A binder at this site on small ribosomal subunit protein uS5 faced a mixed chemical problem. Hydrophobic side chains from the target's strands and a helix lay among charged residues and backbone hydrogen-bonding groups, so covering the greasy surface also meant accommodating its polar neighbours. Every statement about binding here rests on a prediction, with structures and outcomes alike computed rather than measured.

Target sequence: MQFNKRIDANQLDMKEQVVDIRRVTKVVKGGRNFRFAALVVVGDENGHVGVGTGKAMEIPDAIRKGIQAAKKNLLLVPTVGTTVPHEVIGHFGAGNVLIMPAKEGTGIIAGGPVRAVLELAGIKDVRAKSLGTNNSRNMVSATMDGLRQLKRAEDVAKLRGKSVEELLG

Starting minibinder, 65 residues: ERFFLNLQEGPDARVLGESLAEPRTHILRFENRAIDERAVLTFVFDDDLNPVSQELRPGTPADLQ

Backbone model:
């Protein structure tokens, strides 16, 4: 397996959602400076999703930097119809996010930060639950870790000796 | 300062952002329960991610439901 393949966000119709804004203290020579940190999720609602953080003296600049950072860390998420191919648990720090397939028509059943990632990835039917701390950064990063573990439907069907149609039910 | 820089706090601070279909709009909701202040800040960005407008209004508890 090679190093990650860089996805070119410029060719995608990207939407974004700001999940969290924090005022942070930056320690510099001679004192403290206050900056904003913006946690941003971007995605095309068609399989590509990314998460990034931007820091700046002003909120709009922090958001802009967060969007650009997220666009540089895109993940292509395999799906099966409108849902994910299989159950997975993503981990990051104290964050643990369980992601489960759901029937067509279920919608996205997830808390806000996790929902933002799943929605922008273009997943229409899914259940997810945060099992760890409710820190937004850990939750979105754990969700990304879970999505990264997903296998294509064809690969899952092969492992189980089923057709893709049987797997989708 | 046009908005509430002192609204950031640990567990008493809430920030919710979203992007609306159009224009490219981000709504941020702030609450600091320690000082009983709330606000809603809306940014609109162009395709180059430059802020083109900004609106700050007082918030109510209903804004954060």
């Amino acid at each position: 397996m090679q190093f990650n393949k860089r996805i070119d966000a410029n060719q995608l119709d990207m939407k974004e959602q700001v999940v969290d804004i924090r005022r942070v203290t930056k320690v510099v020579k001679g004192g403290r400076n206050f900056r904003f940190a913006a946690l941003v999720v971007v995605g095309d609602e068609n399989g590509h999703v990314g998460v990034g953080t931007g820091k700046a003296m002003e909120i709009p600049d922090a958001i802009r930097k967060g969007i650009q950072a997220a666009k540089k860390n895109l993940l292509l998420v395999p799906t099966v119809g409108t849902t994910v191919p299989h159950e997975v648990i993503g981990h990051f720090g104290a964050g643990n996010v369980l992601i489960m397939p759901a029937k067509e028509g279920t919608g996205i059943i997830a808390g806000g930060p996790v929902r933002a990632v799943l929605e922008l990835a273009g997943i229409k039917d899914v259940r997810a639950k945060s099992l760890g701390t409710n820190n937004s950064r850990n939750m979105v990063s754990a969700t990304m870790d879970g999505l990264r573990q997903l296998k294509r439907a064809e690969d899952v069907a092969k492992l189980r000796g089923k057709s893709v149609e049987e797997l989708l039910g | 300062e046009r908005f509430f820089l002192n609204l950031q706090e640990g567990p008493d601070a809430r920030v919710l952002g979203e992007s609306l279909a159009e224009p490219r709009t981000h709504i941020l909701r702030f609450e600091n329960r320690a000082i009983d202040e709330r606000a809603v800040l809306t940014f609109v960005f162009d395709d180059d991610l430059n802020p083109v407008s900004q609106e700050l209004r007082p918030g109510t508890p209903a804004d954060l439901q």

Each variant was compared with its parent, the best design up to that point. Mutations and numbered positions always refer to the binder.

Under D to L at position 48, predicted affinity for the target went down. The binder's loop residue D48 had only grazed target R64, and the variant could not be placed reliably. Losing a negative charge near that arginine may have mattered, but so faint a contact explained little.

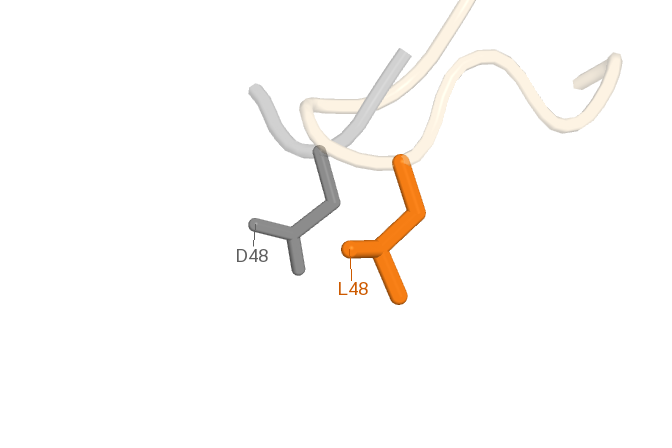
D to L at position 48, overlaid on the parent's pose, with the old side chain gray, the new one orange and no target residue (blue in other close-ups) near enough to draw. These views use one predicted model apiece and draw its polar contacts as dashes; only those that persist from model to model count as bonds in the text.

N to Y at position 6 with L to F at position 28 made modelled binding weaker. Binder N6, in the first helix, had brushed target R23, while L28 on the second strand rested against target V18 and I21. No dependable pose emerged. Phenylalanine may have crowded that patch, though the tyrosine could also have been responsible.

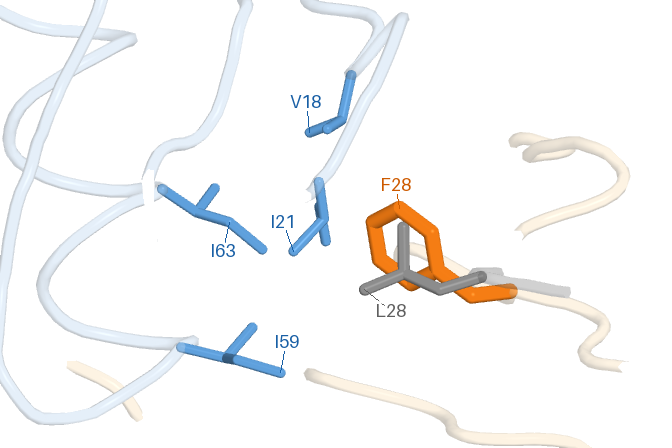
L to F at position 28, with target V18, I21, I59 and I63.

For predicted binding, L to G at position 41 with F to M at position 43 was detrimental. On the binder's third strand, L41 had just reached target I59, and F43 had covered target I59, P60 and I63. The new pose was uncertain, but the pair removed hydrophobic bulk, and glycine may have loosened the strand.

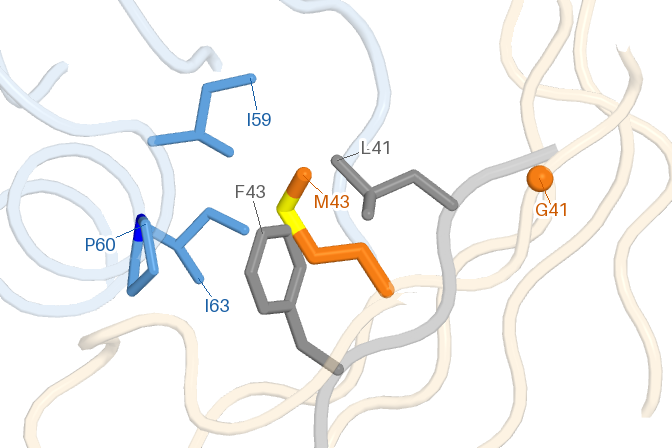
L to G at position 41 and F to M at position 43, overlaid on the parent's pose, with target I59, P60 and I63.

With R to K at position 24, computed affinity fell. The binder's loop arginine had lain against target E16 and formed a salt bridge with it. Lysine kept the charge but yielded no trustworthy pose, suggesting that arginine's reach or its broad guanidinium group mattered.

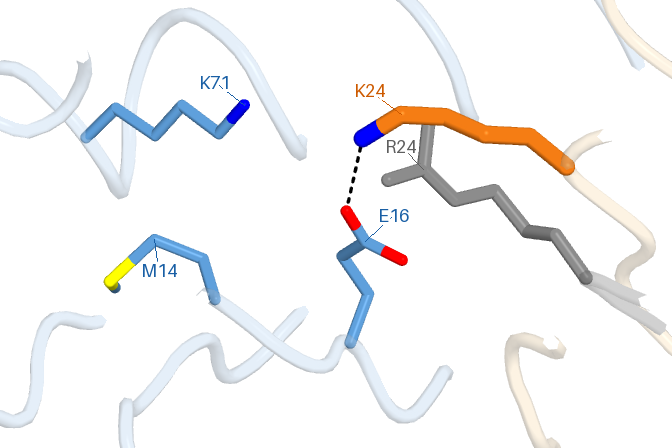
R to K at position 24, with target M14, E16 and K71.

A to W at position 13 with V to I at position 15 weakened predicted binding. On the binder's first strand, A13 had skimmed target R22, and V15 had sat against target D20 and I21. Both side chains grew, so crowding was plausible, but the variant's placement was too uncertain to tell.

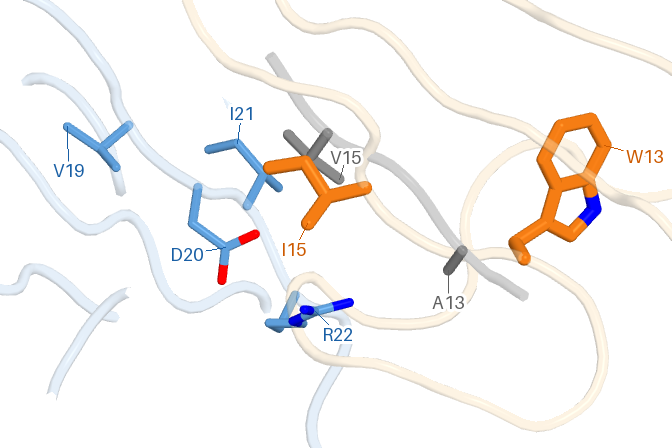
A to W at position 13 and V to I at position 15, overlaid on the parent's pose, with target V19, D20, I21 and R22.

As far as modelled binding went, G to P at position 17 was beneficial. The glycine backbone, in the first strand, had hydrogen-bonded to target Q17 and V18. Proline, which has no amide hydrogen, instead nestled against target V18 and V19, and binder S19 moved its hydrogen bond from the backbone of target E16 to that of V18. Nonpolar contact and a stiffer backbone probably outweighed the lost bonds. This variant became the parent.

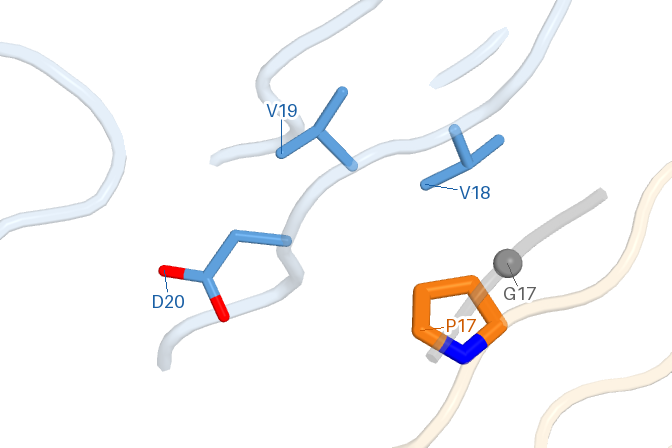
G to P at position 17, with target V18, V19 and D20.

Under D to W at position 48 and P to I at position 51, expected affinity dropped sharply. In this binder loop, D48 had been at the fringe of target R64, and P51 had leaned on target P60. The pair may have reshaped the loop, but there was no reliable pose to confirm it.

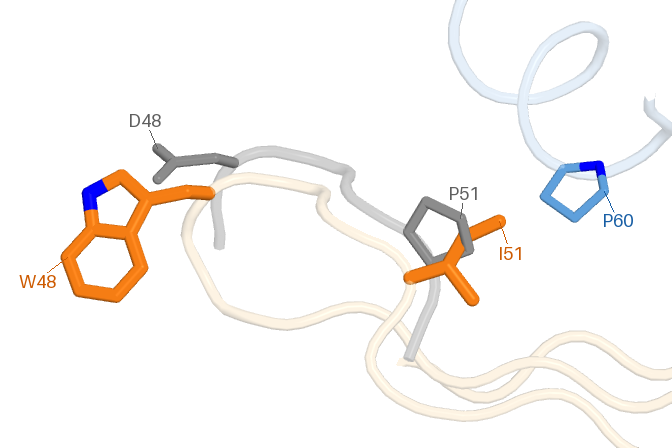
D to W at position 48 and P to I at position 51, overlaid on the parent's pose, with target P60.

P to L at position 17 with F to E at position 45 made predicted binding much weaker. Binder P17 had contacted target V18 and V19, and F45 on the third strand had covered target P60, I63 and R64. The variant found no convincing pose. A carboxylate on that largely nonpolar surface was probably costly, although the proline was lost at the same time.

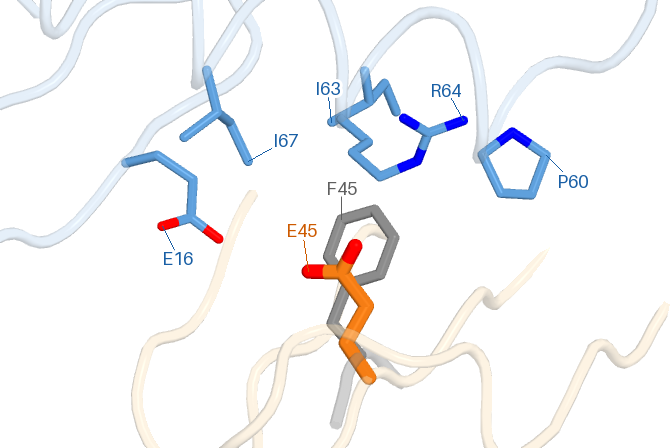
F to E at position 45, overlaid on the parent's pose, with target E16, P60, I63, R64 and I67.

In terms of computed binding, F to L at position 4 was harmful. Binder F4, in the first helix, had made no steady contact. The leucine and binder L5 both reached target F36, and binder E9 gained a salt bridge to target R23. However, binder P17 lost target V18, and S19 lost its contacts with target Q17 and V18. Gains at the helix seemed to come at the first strand's expense.

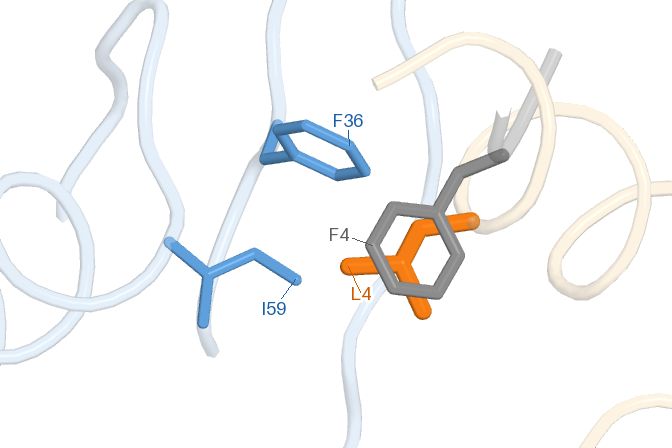
F to L at position 4, with target F36 and I59.

With E to N at position 1 and Q to M at position 8, predicted affinity rose. Position 1 had no steady target contact before or after. In the first helix, Q8 had touched target F36, whereas methionine spread across target I21, R23 and F36, and binder E9 formed a salt bridge with target R23. The flexible nonpolar side chain was the likelier contributor, though neither mutation was tested alone. Both were carried forward.

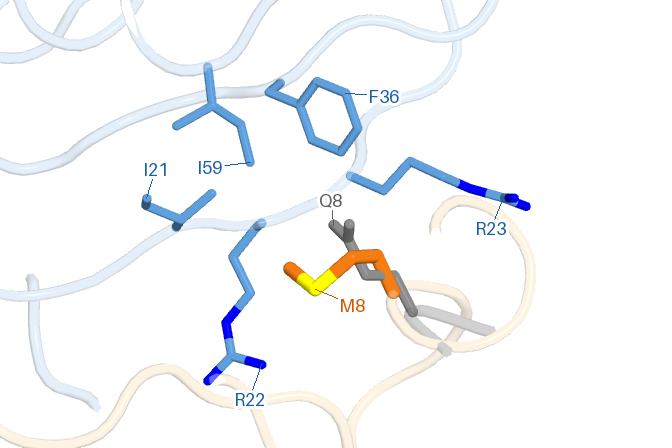
Q to M at position 8, with target I21, R22, R23, F36 and I59.

F to I at position 43 with P to L at position 51 made modelled binding stronger. In the parent, F43 had met target P60 and I63, whereas isoleucine met I59 and P60. Leucine kept the loop's contact with target P60, and binder R24 and H26 gained packing against target E16 and V18, respectively. The aliphatic pair may have let the sheet settle more closely, and both mutations entered the parent.

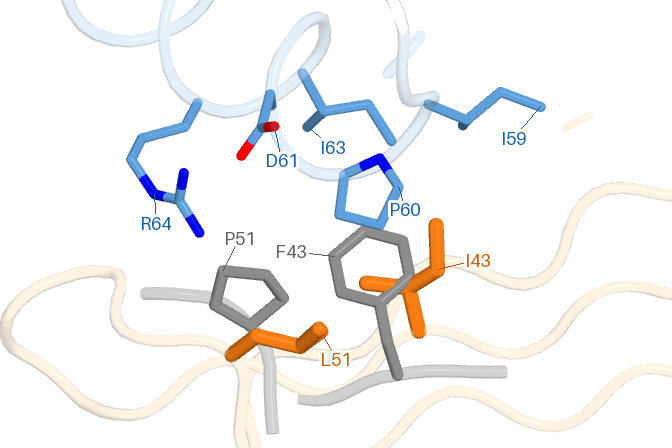
F to I at position 43 and P to L at position 51, with target I59, P60, D61, I63 and R64.

For expected binding, S to P at position 19 with L to F at position 51 was severely detrimental. Binder S19 had rested on target Q17 and hydrogen-bonded to the backbone of target V18. Proline lost that bond and scarcely reached Q17. Phenylalanine still contacted target P60, which pointed toward the serine's loss as the cause without isolating it.

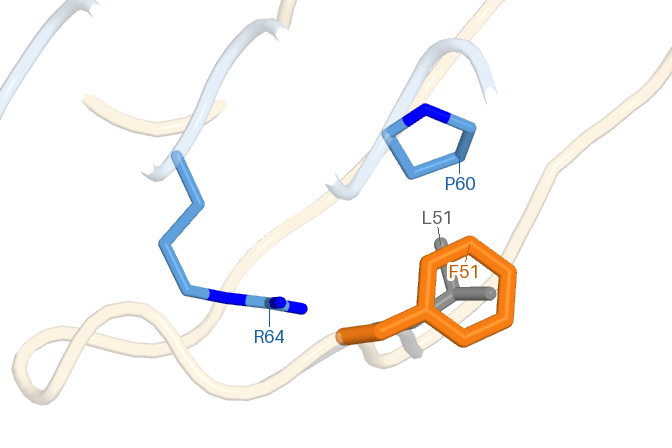
L to F at position 51, with target P60 and R64.

Under P to L at position 17, computed affinity declined. Leucine kept target V19 and reached target G112 and P113, but gave up V18. Since proline had also outranked glycine, its compact, rigid ring seemed to suit this strand better than either flexibility or reach.

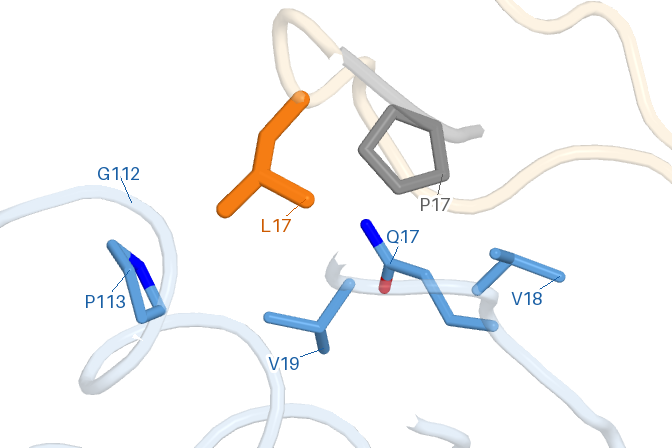
P to L at position 17, with the parent overlaid on the new pose and target Q17, V18, V19, G112 and P113.

L to Y at position 41 with F to I at position 45 greatly weakened predicted binding. Binder L41 had lain against target I59, and F45 against target P60 and I63. No credible pose resulted. Isoleucine may have been too small to replace the ring, or tyrosine too large for the leucine's place.

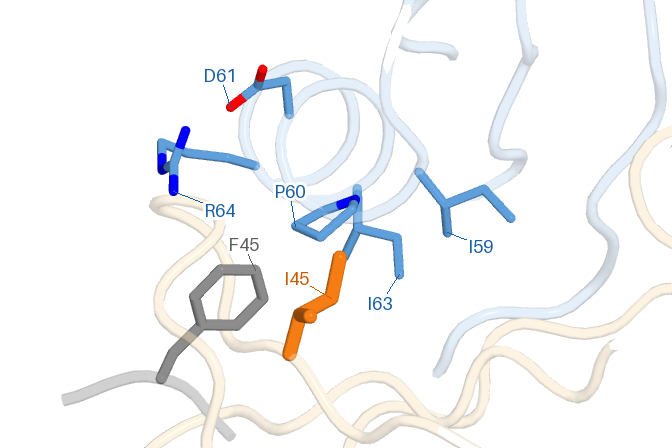
F to I at position 45, overlaid on the parent's pose, with target I59, P60, D61, I63 and R64.

As for modelled binding, L to A at position 28 with F to D at position 45 was highly damaging. Binder L28 had covered target I21, and F45 target P60 and I63. The variant could not be positioned with confidence, plausibly because it withdrew hydrophobic cover from both the target's strand and its helix.

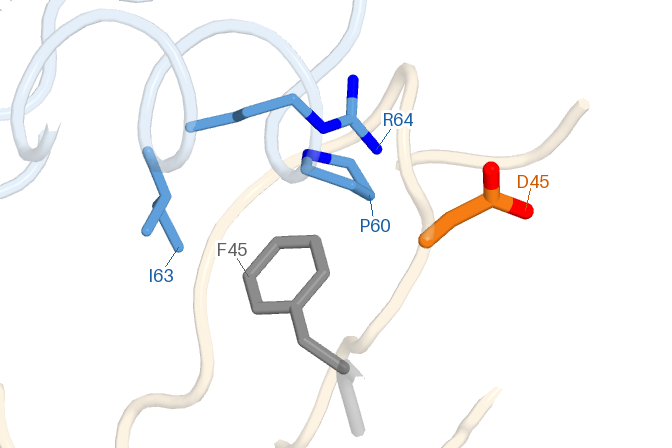
F to D at position 45, overlaid on the parent's pose, with target P60, I63 and R64.

With V to K at position 15 and P to W at position 17, predicted affinity fell steeply. Binder V15 had only brushed target D20 and I21, while lysine contacted target V18 and hydrogen-bonded to its backbone. Tryptophan exchanged proline's contacts with target V18 and V19 for Q17, G112 and A116, and binder M8 lost target F36. The new contacts apparently did not make up for those displaced.

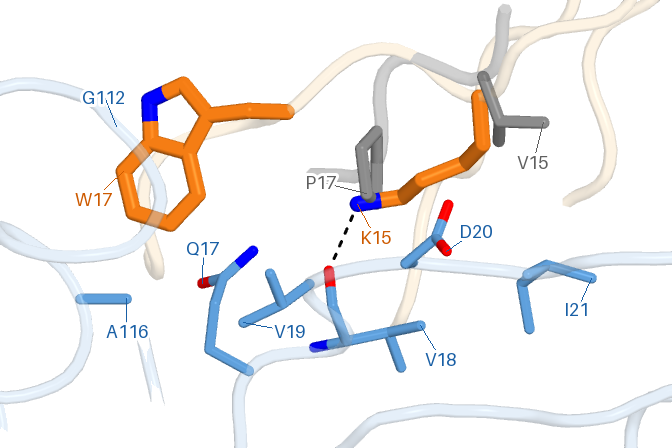
V to K at position 15 and P to W at position 17, with target Q17 through I21, G112 and A116.

E to W at position 9 with S to N at position 19 made computed binding weaker. Tryptophan lay against target R23 but could not keep the loop glutamate's salt bridge. Asparagine held neither of serine's contacts with target Q17 and V18, and binder M8 again lost target F36. Any of these losses could have contributed.

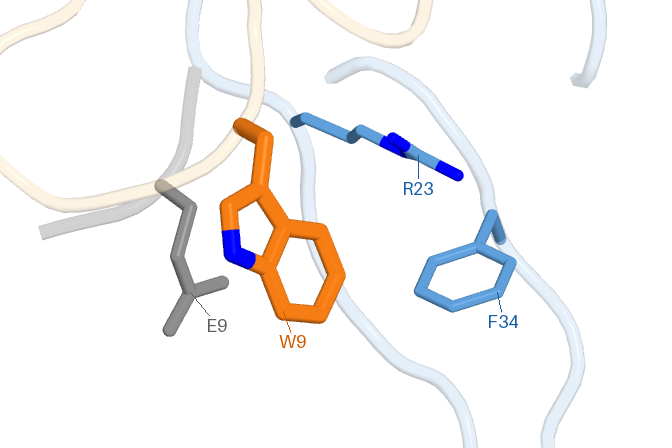
E to W at position 9, with target R23 and F34.

As far as predicted binding went, N to W at position 50 was unfavorable. The binder's loop asparagine had grazed target R64, tryptophan found no steady partner, and binder R24 lost its packing against target E16. These small changes did not clearly explain the result.

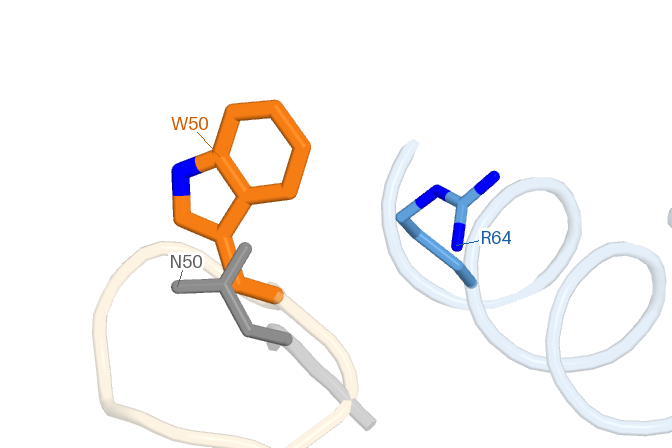
N to W at position 50, with target R64.

The best design overall carried E to N at position 1, Q to M at position 8, G to P at position 17, F to I at position 43 and P to L at position 51. It ranked far above the start in predicted binding, and its interface was modelled with confidence.

Final sequence: NRFFLNLMEGPDARVLPESLAEPRTHILRFENRAIDERAVLTIVFDDDLNLVSQELRPGTPADLQ

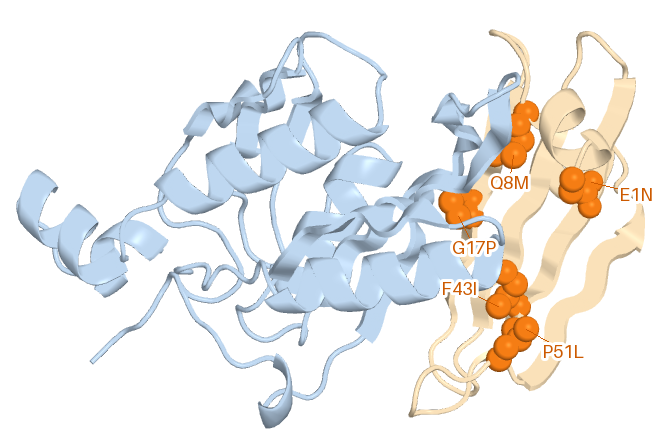
The whole final complex, with the target pale blue, the binder pale orange and the side chains that differ from the start as orange spheres.

Along the target's strands, the predictions favored proline at binder position 17 against target V18 and V19, the only gain traced to a single mutation, and arginine over lysine at position 24 beside target E16. They also preferred phenylalanine to leucine at position 4, where the ring finally rested on target F36 and I59. Paired mutations gave less direct support for methionine at position 8 across target I21, R23 and F36, glutamate at 9 for target R23, serine at 19 for the backbone of target V18, and leucine at 28 on target I21.

Over I59, P60 and I63 of the target's helix, the predictions favored aliphatic side chains at positions 41, 43 and 51 and phenylalanine at 45. Every variant that replaced that phenylalanine fared far worse, though each carried a second mutation. The changes to avoid, on this computed evidence, were acidic or smaller residues at position 45, loss of the serine at 19, bulkier side chains at 17, and large hydrophobic residues at the peripheral loop positions 48 and 50.